Q: The target is a zinc/iron-chelating domain-containing protein from Bacteroidota: MIDYKELPFLVNKNQSAWIRFFKKNKKKIENADVFIHDLHHAIVAKTDCLSCGNCCRSLGPRITNKDIERIAKSLRMKGADFISKYLVIDEDNDFIFKSMPCPFLGADNFCAIYDVRPKACSEYPHTDRKKFYQLYMLSVKNASTCPIVYEVLEGINKAV

The starting design is a 64-residue minibinder: GGRMPTPRSLWKRHRERFREHFPDFEELDARIEASDGDDDLIDEMLDYWDEFMEKMDLDEFLNQ

Folding the sequences together gives this model.
């Protein structure tokens, strides 16, 4: 597994080639969801996110009202108390955690609220989403943080 | 740290460019602002994003 600390250097080195590949091969990528999703699942199966934890330390997810309701219930808190304790409103009028690293990241890299984690966290890094070609450039940005995304982009660029 | 890059965050960062390019922007933006993470609305945003990306310098995107 790639050390997440190497990702910014590796992405900076490779991103121009990934963009050129996308521009040249967009139509092939548009039809490659099955291949890309199989690649995602193979990489996830051999990746130890518990040894990584990078996104939980560095990325602030948007917390939806449904997230607040679900998480607060699991913690046996009122929604208003959860907001007061854990959240602020950012410049986009979205709820985010007061600070990062995430308050629910344990010292062992376990998420204390994994089963009820924010929708943004459960969907990240989006490499298994339909119509992946629409998310290719988002994935180039996410590759600097997530080893799974980096490996998916490398796999796409090698297969063609 | 920064904000988690998501389809919604891309919409918000590029709003002014979307407004300039898409005649139905204001209706969709109002729904996005009112939304609590509706998956069908995310699909709509990504279709706009796809069209927008065809017009955008991709190297410029990465430097923002």
């Amino acid at each position: 597994m790639i050390d997440y600390k190497e990702l910014p250097f590796l992405v900076n080195k490779n991103q121009s080639a990934w963009i050129r590949f996308f521009k040249k091969n967009k139509k092939k990528i548009e039809n490659a969801d099955v291949f890309i999703h199989d690649l995602h699942h193979a990489i996830v199966a051999k990746t130890d996110c518990l040894s990584c934890g990078n996104c939980c330390r560095s990325l602030g997810p948007r917390i939806t009202n449904k997230d607040i309701e679900r998480i607060a219930k699991s913690l046996r808190m009122k929604g208003a108390d959860f907001i007061s304790k854990y959240l602020v409103i950012d410049e986009d009028n979205d709820f985010i955690f007061k600070s990062m690293p995430c308050p629910f990241l344990g010292a062992d890299n376990f998420c204390a609220i994994y089963d009820v984690r924010p929708k943004a966290c459960s969907e990240y890094p989006h490499t298994d989403r339909k119509k992946f070609y629409q998310l290719y450039m988002l994935s180039v940005k996410n590759a600097s943080t997530c080893p799974i995304v980096y490996e998916v982009l490398e796999g796409i660029n090698k297969a063609v | 740290g920064g904000r988690m890059p998501t389809p919604r965050s891309l919409w918000k960062r590029h709003r002014e460019r979307f407004r300039e390019h898409f005649p139905d922007f204001e209706e969709l933006d109002a729904r996005i602002e009112a939304s609590d993470g509706d998956d069908d609305l995310i699909d709509e945003m990504l279709d706009y994003w796809d069209e927008f990306m065809e017009k955008m310098d991709l190297d410029e995107f990465l430097n923002q």

Where does it sit?

A: Its opening loop lies along target S58 to P61, and helix 1 meets the target's acidic D90 to D94 stretch. Helix 3 faces target K119, R129 and Q134, while helix 4 covers a hydrophobic patch around target I19 and M137. All structures and binding changes here come from a computational model judging predicted interfaces, not from measurement.

Q: The first candidate combines P7I, D43F and L46V. Binder P7 touches target L138, D43 forms salt bridges with target R129 and K130, and L46 rests against target Q134 and L135. Does it bind more or less tightly than the start?

A: Less tightly, by prediction. F43 lies against target R129 without the salt bridges, V46 misses target L135, and I7 keeps proline's contact. Lost charge pairing and shorter reach may both contribute.

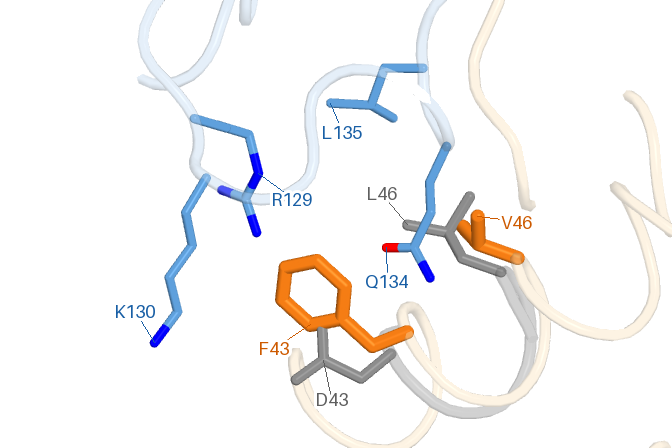
D43F and L46V beside target R129, K130, Q134 and L135, with old side chains gray, new ones orange and target residues blue. The close-ups each come from a single predicted structure, whose polar contacts are dashed; some don't hold up in repeat predictions, and the text doesn't count them.

Q: In the binder's opening loop, M4 nestles among target L59, P61, A120 and Y124, and P5 touches target L59 and N142. M53, in helix 3, meets target M137. What happens with M4V, P5V and M53R?

A: Predicted binding deteriorates sharply, and the binder cannot be placed reliably. Valine may underfill methionine's space, and arginine may suit a hydrophobic neighbor poorly, but neither effect is isolated.

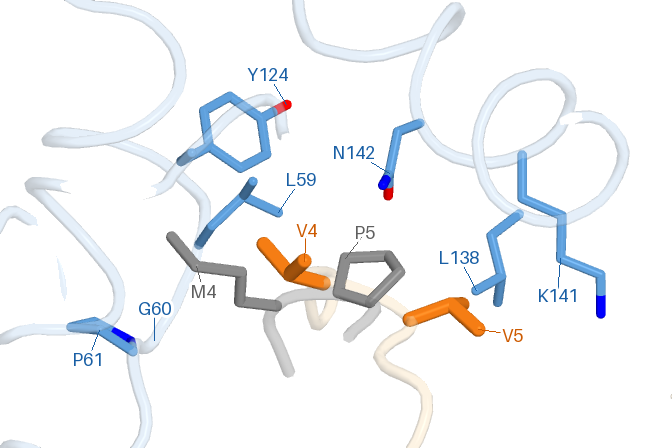
M4V and P5V with target L59, P61, Y124 and N142.

Q: Binder K12 hydrogen-bonds to the backbone of target D92 and pairs with target D94. Assume K12Y is introduced. Is binding predicted to drop?

A: No, it is predicted to stay about level. Tyrosine leans on target D92, and binder M53 gains target F22, so packing may offset the lost polar bonds. The swap isn't kept.

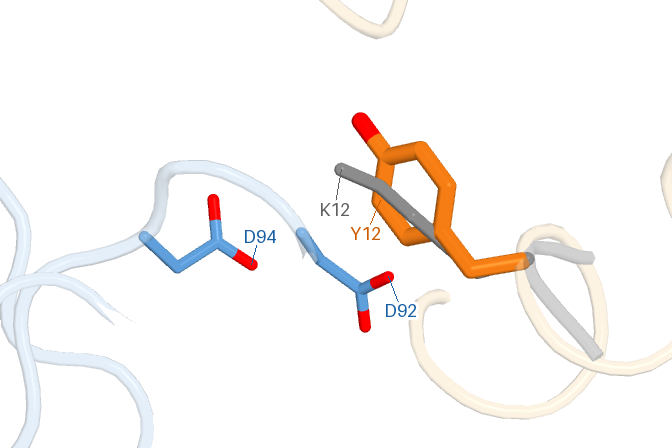
K12Y with target D92 and D94.

Q: Would I regret ordering R3V with F61N? Binder R3 forms salt bridges with target D90, D92 and D94, and F61, in helix 4, covers target M137 and K141.

A: Probably; modelled binding gets worse. V3 only grazes the target, and N61 makes no lasting contact. Binder M53 and L58 also lose packing, so removing the ring may loosen that whole patch, though the swaps aren't separated.

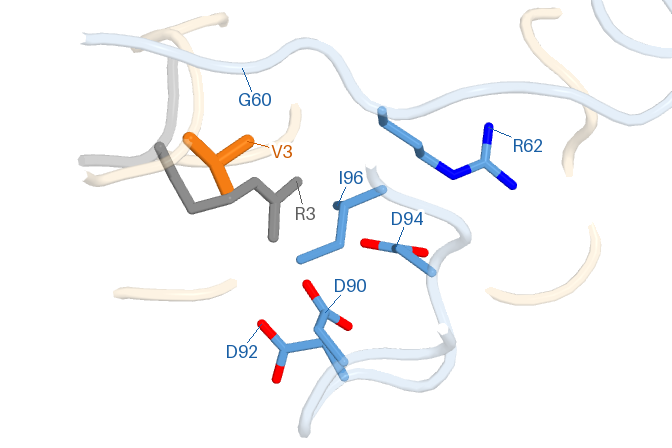
R3V with target D90, D92, D94 and I96.

Q: Binder loop residue D36 sits against target T64 and N65, hydrogen-bonding to the target backbone at N65 and K66. Is D36H a tighter or weaker binder?

A: Weaker, in the model. Histidine merely brushes target T64. The bulkier, mostly neutral ring probably cannot reproduce aspartate's polar interactions.

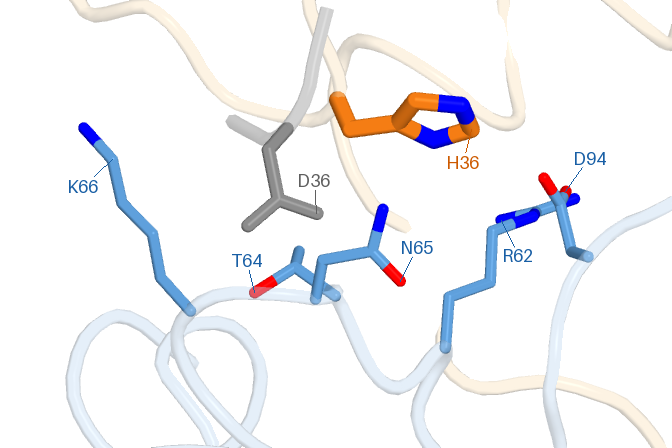
D36H with target R62, T64, N65 and K66.

Q: What becomes of binding with T6W, I42W and D43V? Binder T6 lightly touches target H126 and L138, I42 skims target R129, and D43 pairs with target R129 and K130.

A: It is expected to fall steeply, and no dependable bound arrangement emerges. The tryptophans may crowd the interface just as a useful acid disappears.

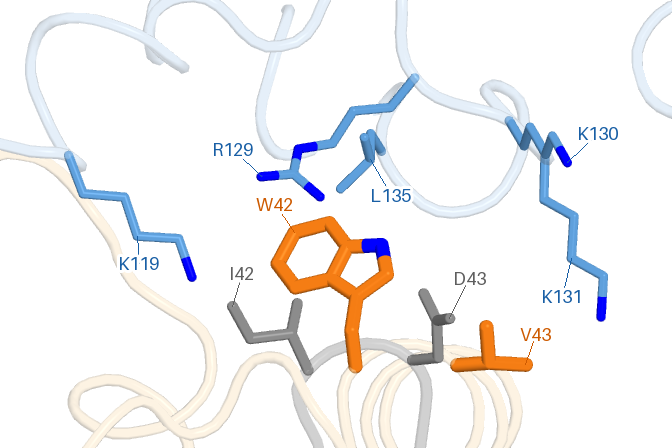
I42W and D43V with target K119, R129, K130 and K131.

Q: Suppose the binder carries L46V and L58I. L46 contacts target Q134 and L135; L58, in helix 4, contacts target I19, F22, K23 and M137. Is a drop predicted?

A: Yes, binding is predicted to drop, and the placement is too uncertain to read contacts. Both new residues branch next to the backbone, which helices tolerate less well than leucine. L46V has now appeared in two losing candidates, though never alone.

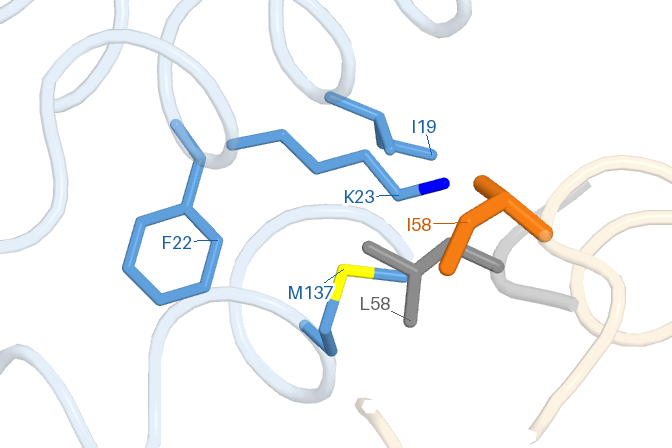
L58I with target I19, F22, K23 and M137.

Q: Binder R8, in helix 1, pairs with target D94 and lies against target R62, another positive residue. Is R8Y a swap I'd regret?

A: No, computed binding improves greatly, making this the best design so far. Tyrosine packs against both residues and hydrogen-bonds to target D94. It likely removes charge repulsion while preserving a polar link. Binder P5 and P7 gain contacts too, although D36 loses some around target T64 to K66.

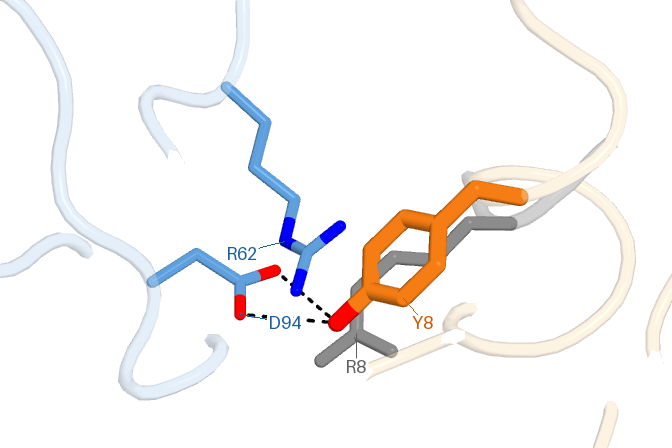
R8Y with target R62 and D94.

Q: On that background, do F18I and Q64D strengthen or weaken binding? Binder F18, in helix 1, has no stable target contact, and terminal Q64 makes a backbone hydrogen bond to target K141.

A: They are predicted to strengthen it, and both carry forward. I18 stays off the target and D64 hardly reaches target K141, so their contacts don't explain the gain.

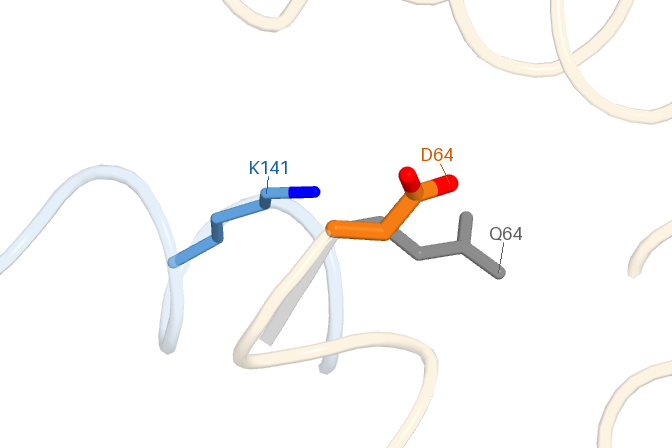
Q64D with target K141.

Q: What happens on adding H14Y, M53L and D59R? Binder M53 touches target M137, while H14 and D59 have no consistent target partner.

A: Predicted binding improves, and this becomes the best design so far. L53 retains target M137, R59 reaches target I19, and Y14 remains uninvolved. Binder L58 regains target I19 and F22, and binder W49 bonds to the backbone of target Q134. Helix 4 may be seated better, but no single swap can take the credit.

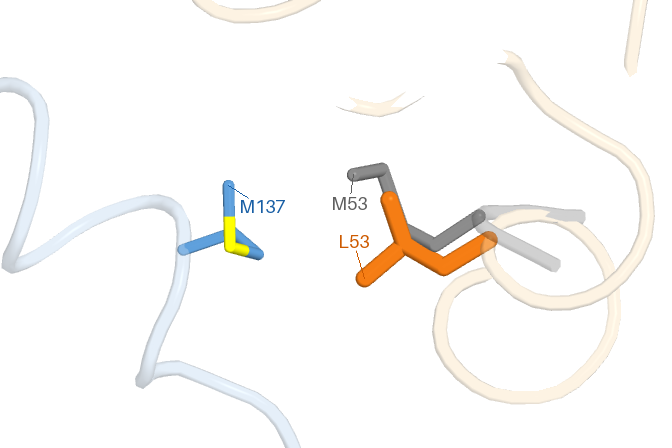
M53L with target M137.

Q: Binder F61 now contacts target M137, L138 and K141, with a backbone hydrogen bond to that lysine, which binder D64 grazes. Assuming F61W and D64E, should binding fall?

A: Yes, it is predicted to fall. W61 loses target L138 and the hydrogen bond, while E64 stays marginal. The larger ring plausibly fits less well, though it isn't tested alone.

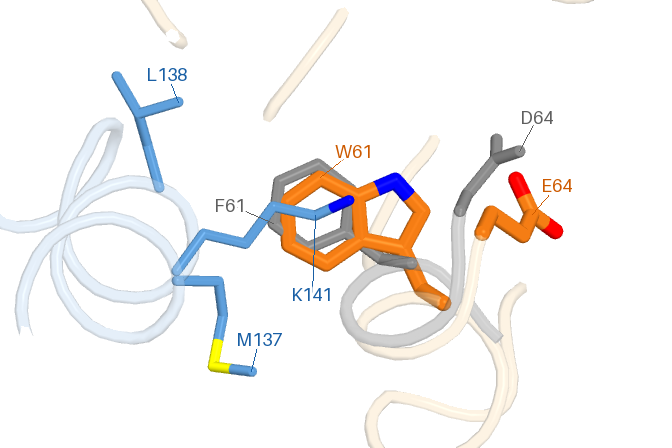
F61W and D64E with target M137, L138 and K141.

Q: Would I be sorry to order L58V, changing the binder leucine that rests on target I19, F22, K23 and M137?

A: Not really; modelled binding is about unchanged. Valine retains target I19 and M137, which may be the contacts that matter most here. Leucine stays in the design.

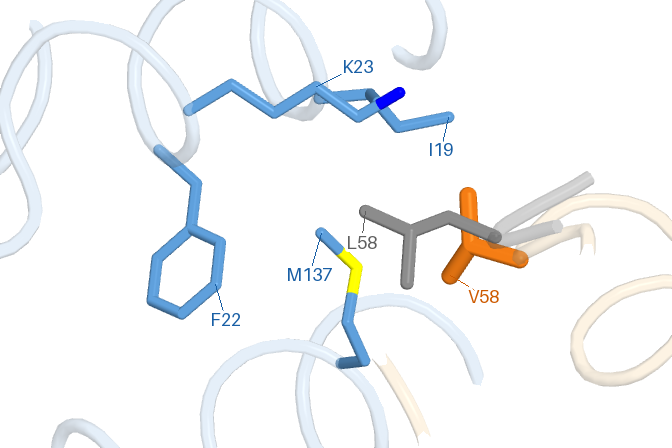
L58V with target I19, F22, K23 and M137.

Q: Binder P5 touches target L59 and N142, and D39 pairs with target K119 near the target's acidic E123. Does P5K with D39S bind more or less tightly?

A: About equally, by prediction, so neither is kept. K5 lies along target K141 and preserves a backbone bond to target N142, while S39 hydrogen-bonds to target K119. Relief from repulsion may balance the lost salt bridge.

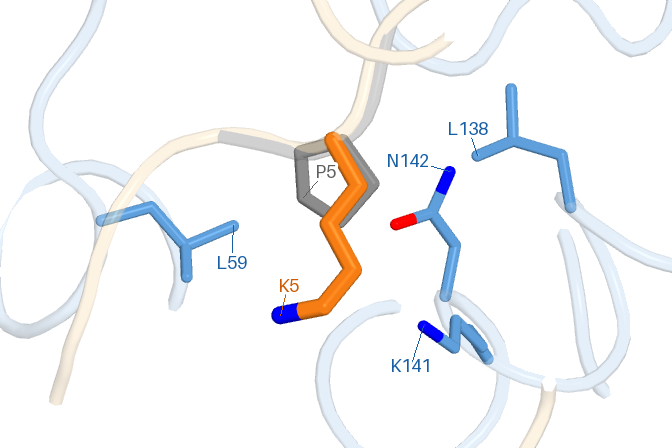
P5K with target L59, L138, K141 and N142.

Q: What does L46Q do, at the helix 3 position facing target Q134 and L135?

A: Computed binding deteriorates badly. Glutamine touches target Q134 and makes a backbone hydrogen bond there, but loses target L135, as valine did. That suggests this position needs a hydrophobic side chain with leucine's reach.

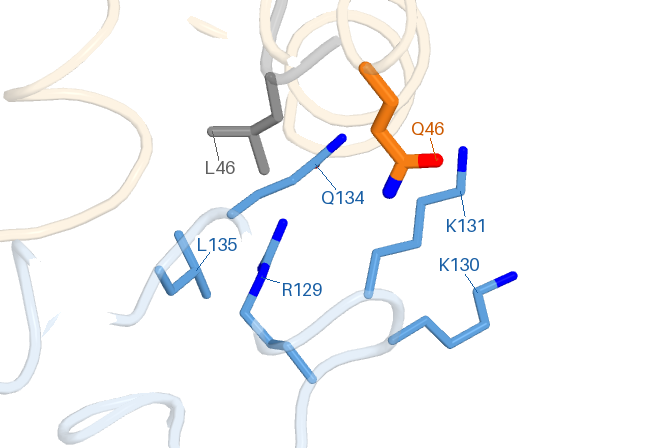
L46Q with target K131, Q134 and L135.

Q: Binder R3 now forms salt bridges with target D90, E91 and D92. With R3M, is binding predicted to drop?

A: No, it is predicted to hold roughly level, and the swap isn't adopted. Methionine only skims the target. Exposed salt bridges often add little because water competes for the charges, which may apply here. This also points toward F61N in the earlier loss with R3V, without proving it.

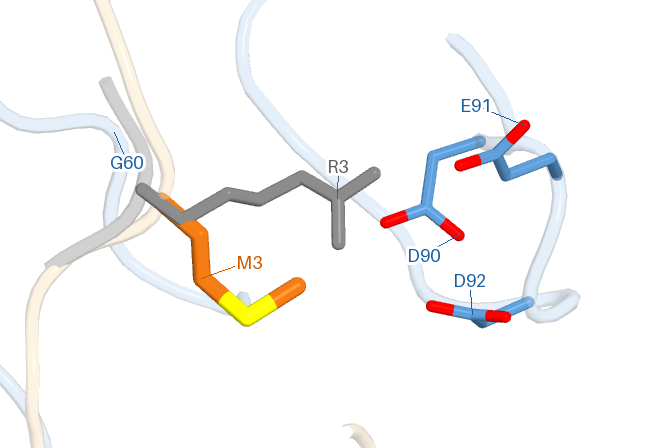
R3M with target D90, E91 and D92.

Q: Binder D50, in helix 3, pairs with target K26, sits near the target's like-charged E30, and touches target Y133 and Q134. Would I regret D50M?

A: Not really; expected binding is much the same. Methionine keeps the packing and adds target F22, but the salt bridge goes, as does the one between binder D47 and target K131. Gains and losses probably cancel, and D50 stays.

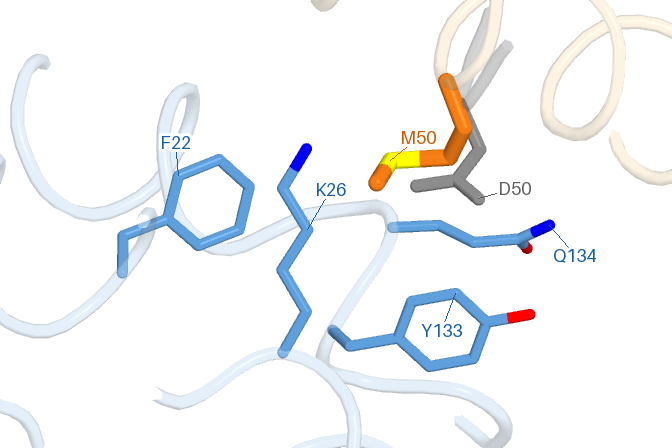
D50M with target F22, K26, Y133 and Q134.

Q: Which design comes out best overall?

A: The one carrying R8Y, H14Y, F18I, M53L, D59R and Q64D. It has a confidently modelled interface and is predicted to bind far better than the start: GGRMPTPYSLWKRYRERIREHFPDFEELDARIEASDGDDDLIDEMLDYWDEFLEKMDLREFLND

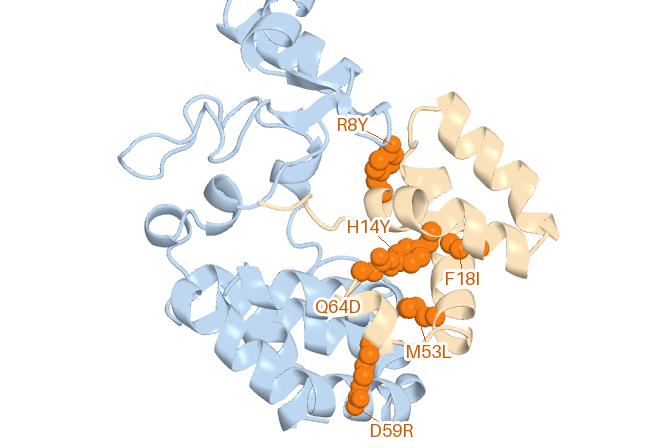
The whole final complex, with the target pale blue, the binder pale orange and side chains that differ from the start as orange spheres.

Q: So what does this target want from a binder?

A: The predictions most clearly favor tyrosine at binder position 8, an uncharged hydrogen-bonding ring beside target R62 and D94, and leucine at 46, reaching target L135. They also prefer aspartate to histidine at 36. Combined swaps suggest, less firmly, keeping the binder's long hydrophobic M4 near target Y124, acidic D43 beside target R129, and L53 and F61 on target M137, with R59 reaching target I19.

Binder positions 3, 5, 12, 39 and 50 have some latitude, and 58 accepts a smaller hydrophobic residue, so several salt bridges appear replaceable. The predictions argue against a positive charge at 8 and a polar residue at 46. More tentatively, they disfavor shortening 4 or 46, removing the acid at 43, charging 53, replacing the phenyl ring at 61, or putting tryptophans at 6 and 42.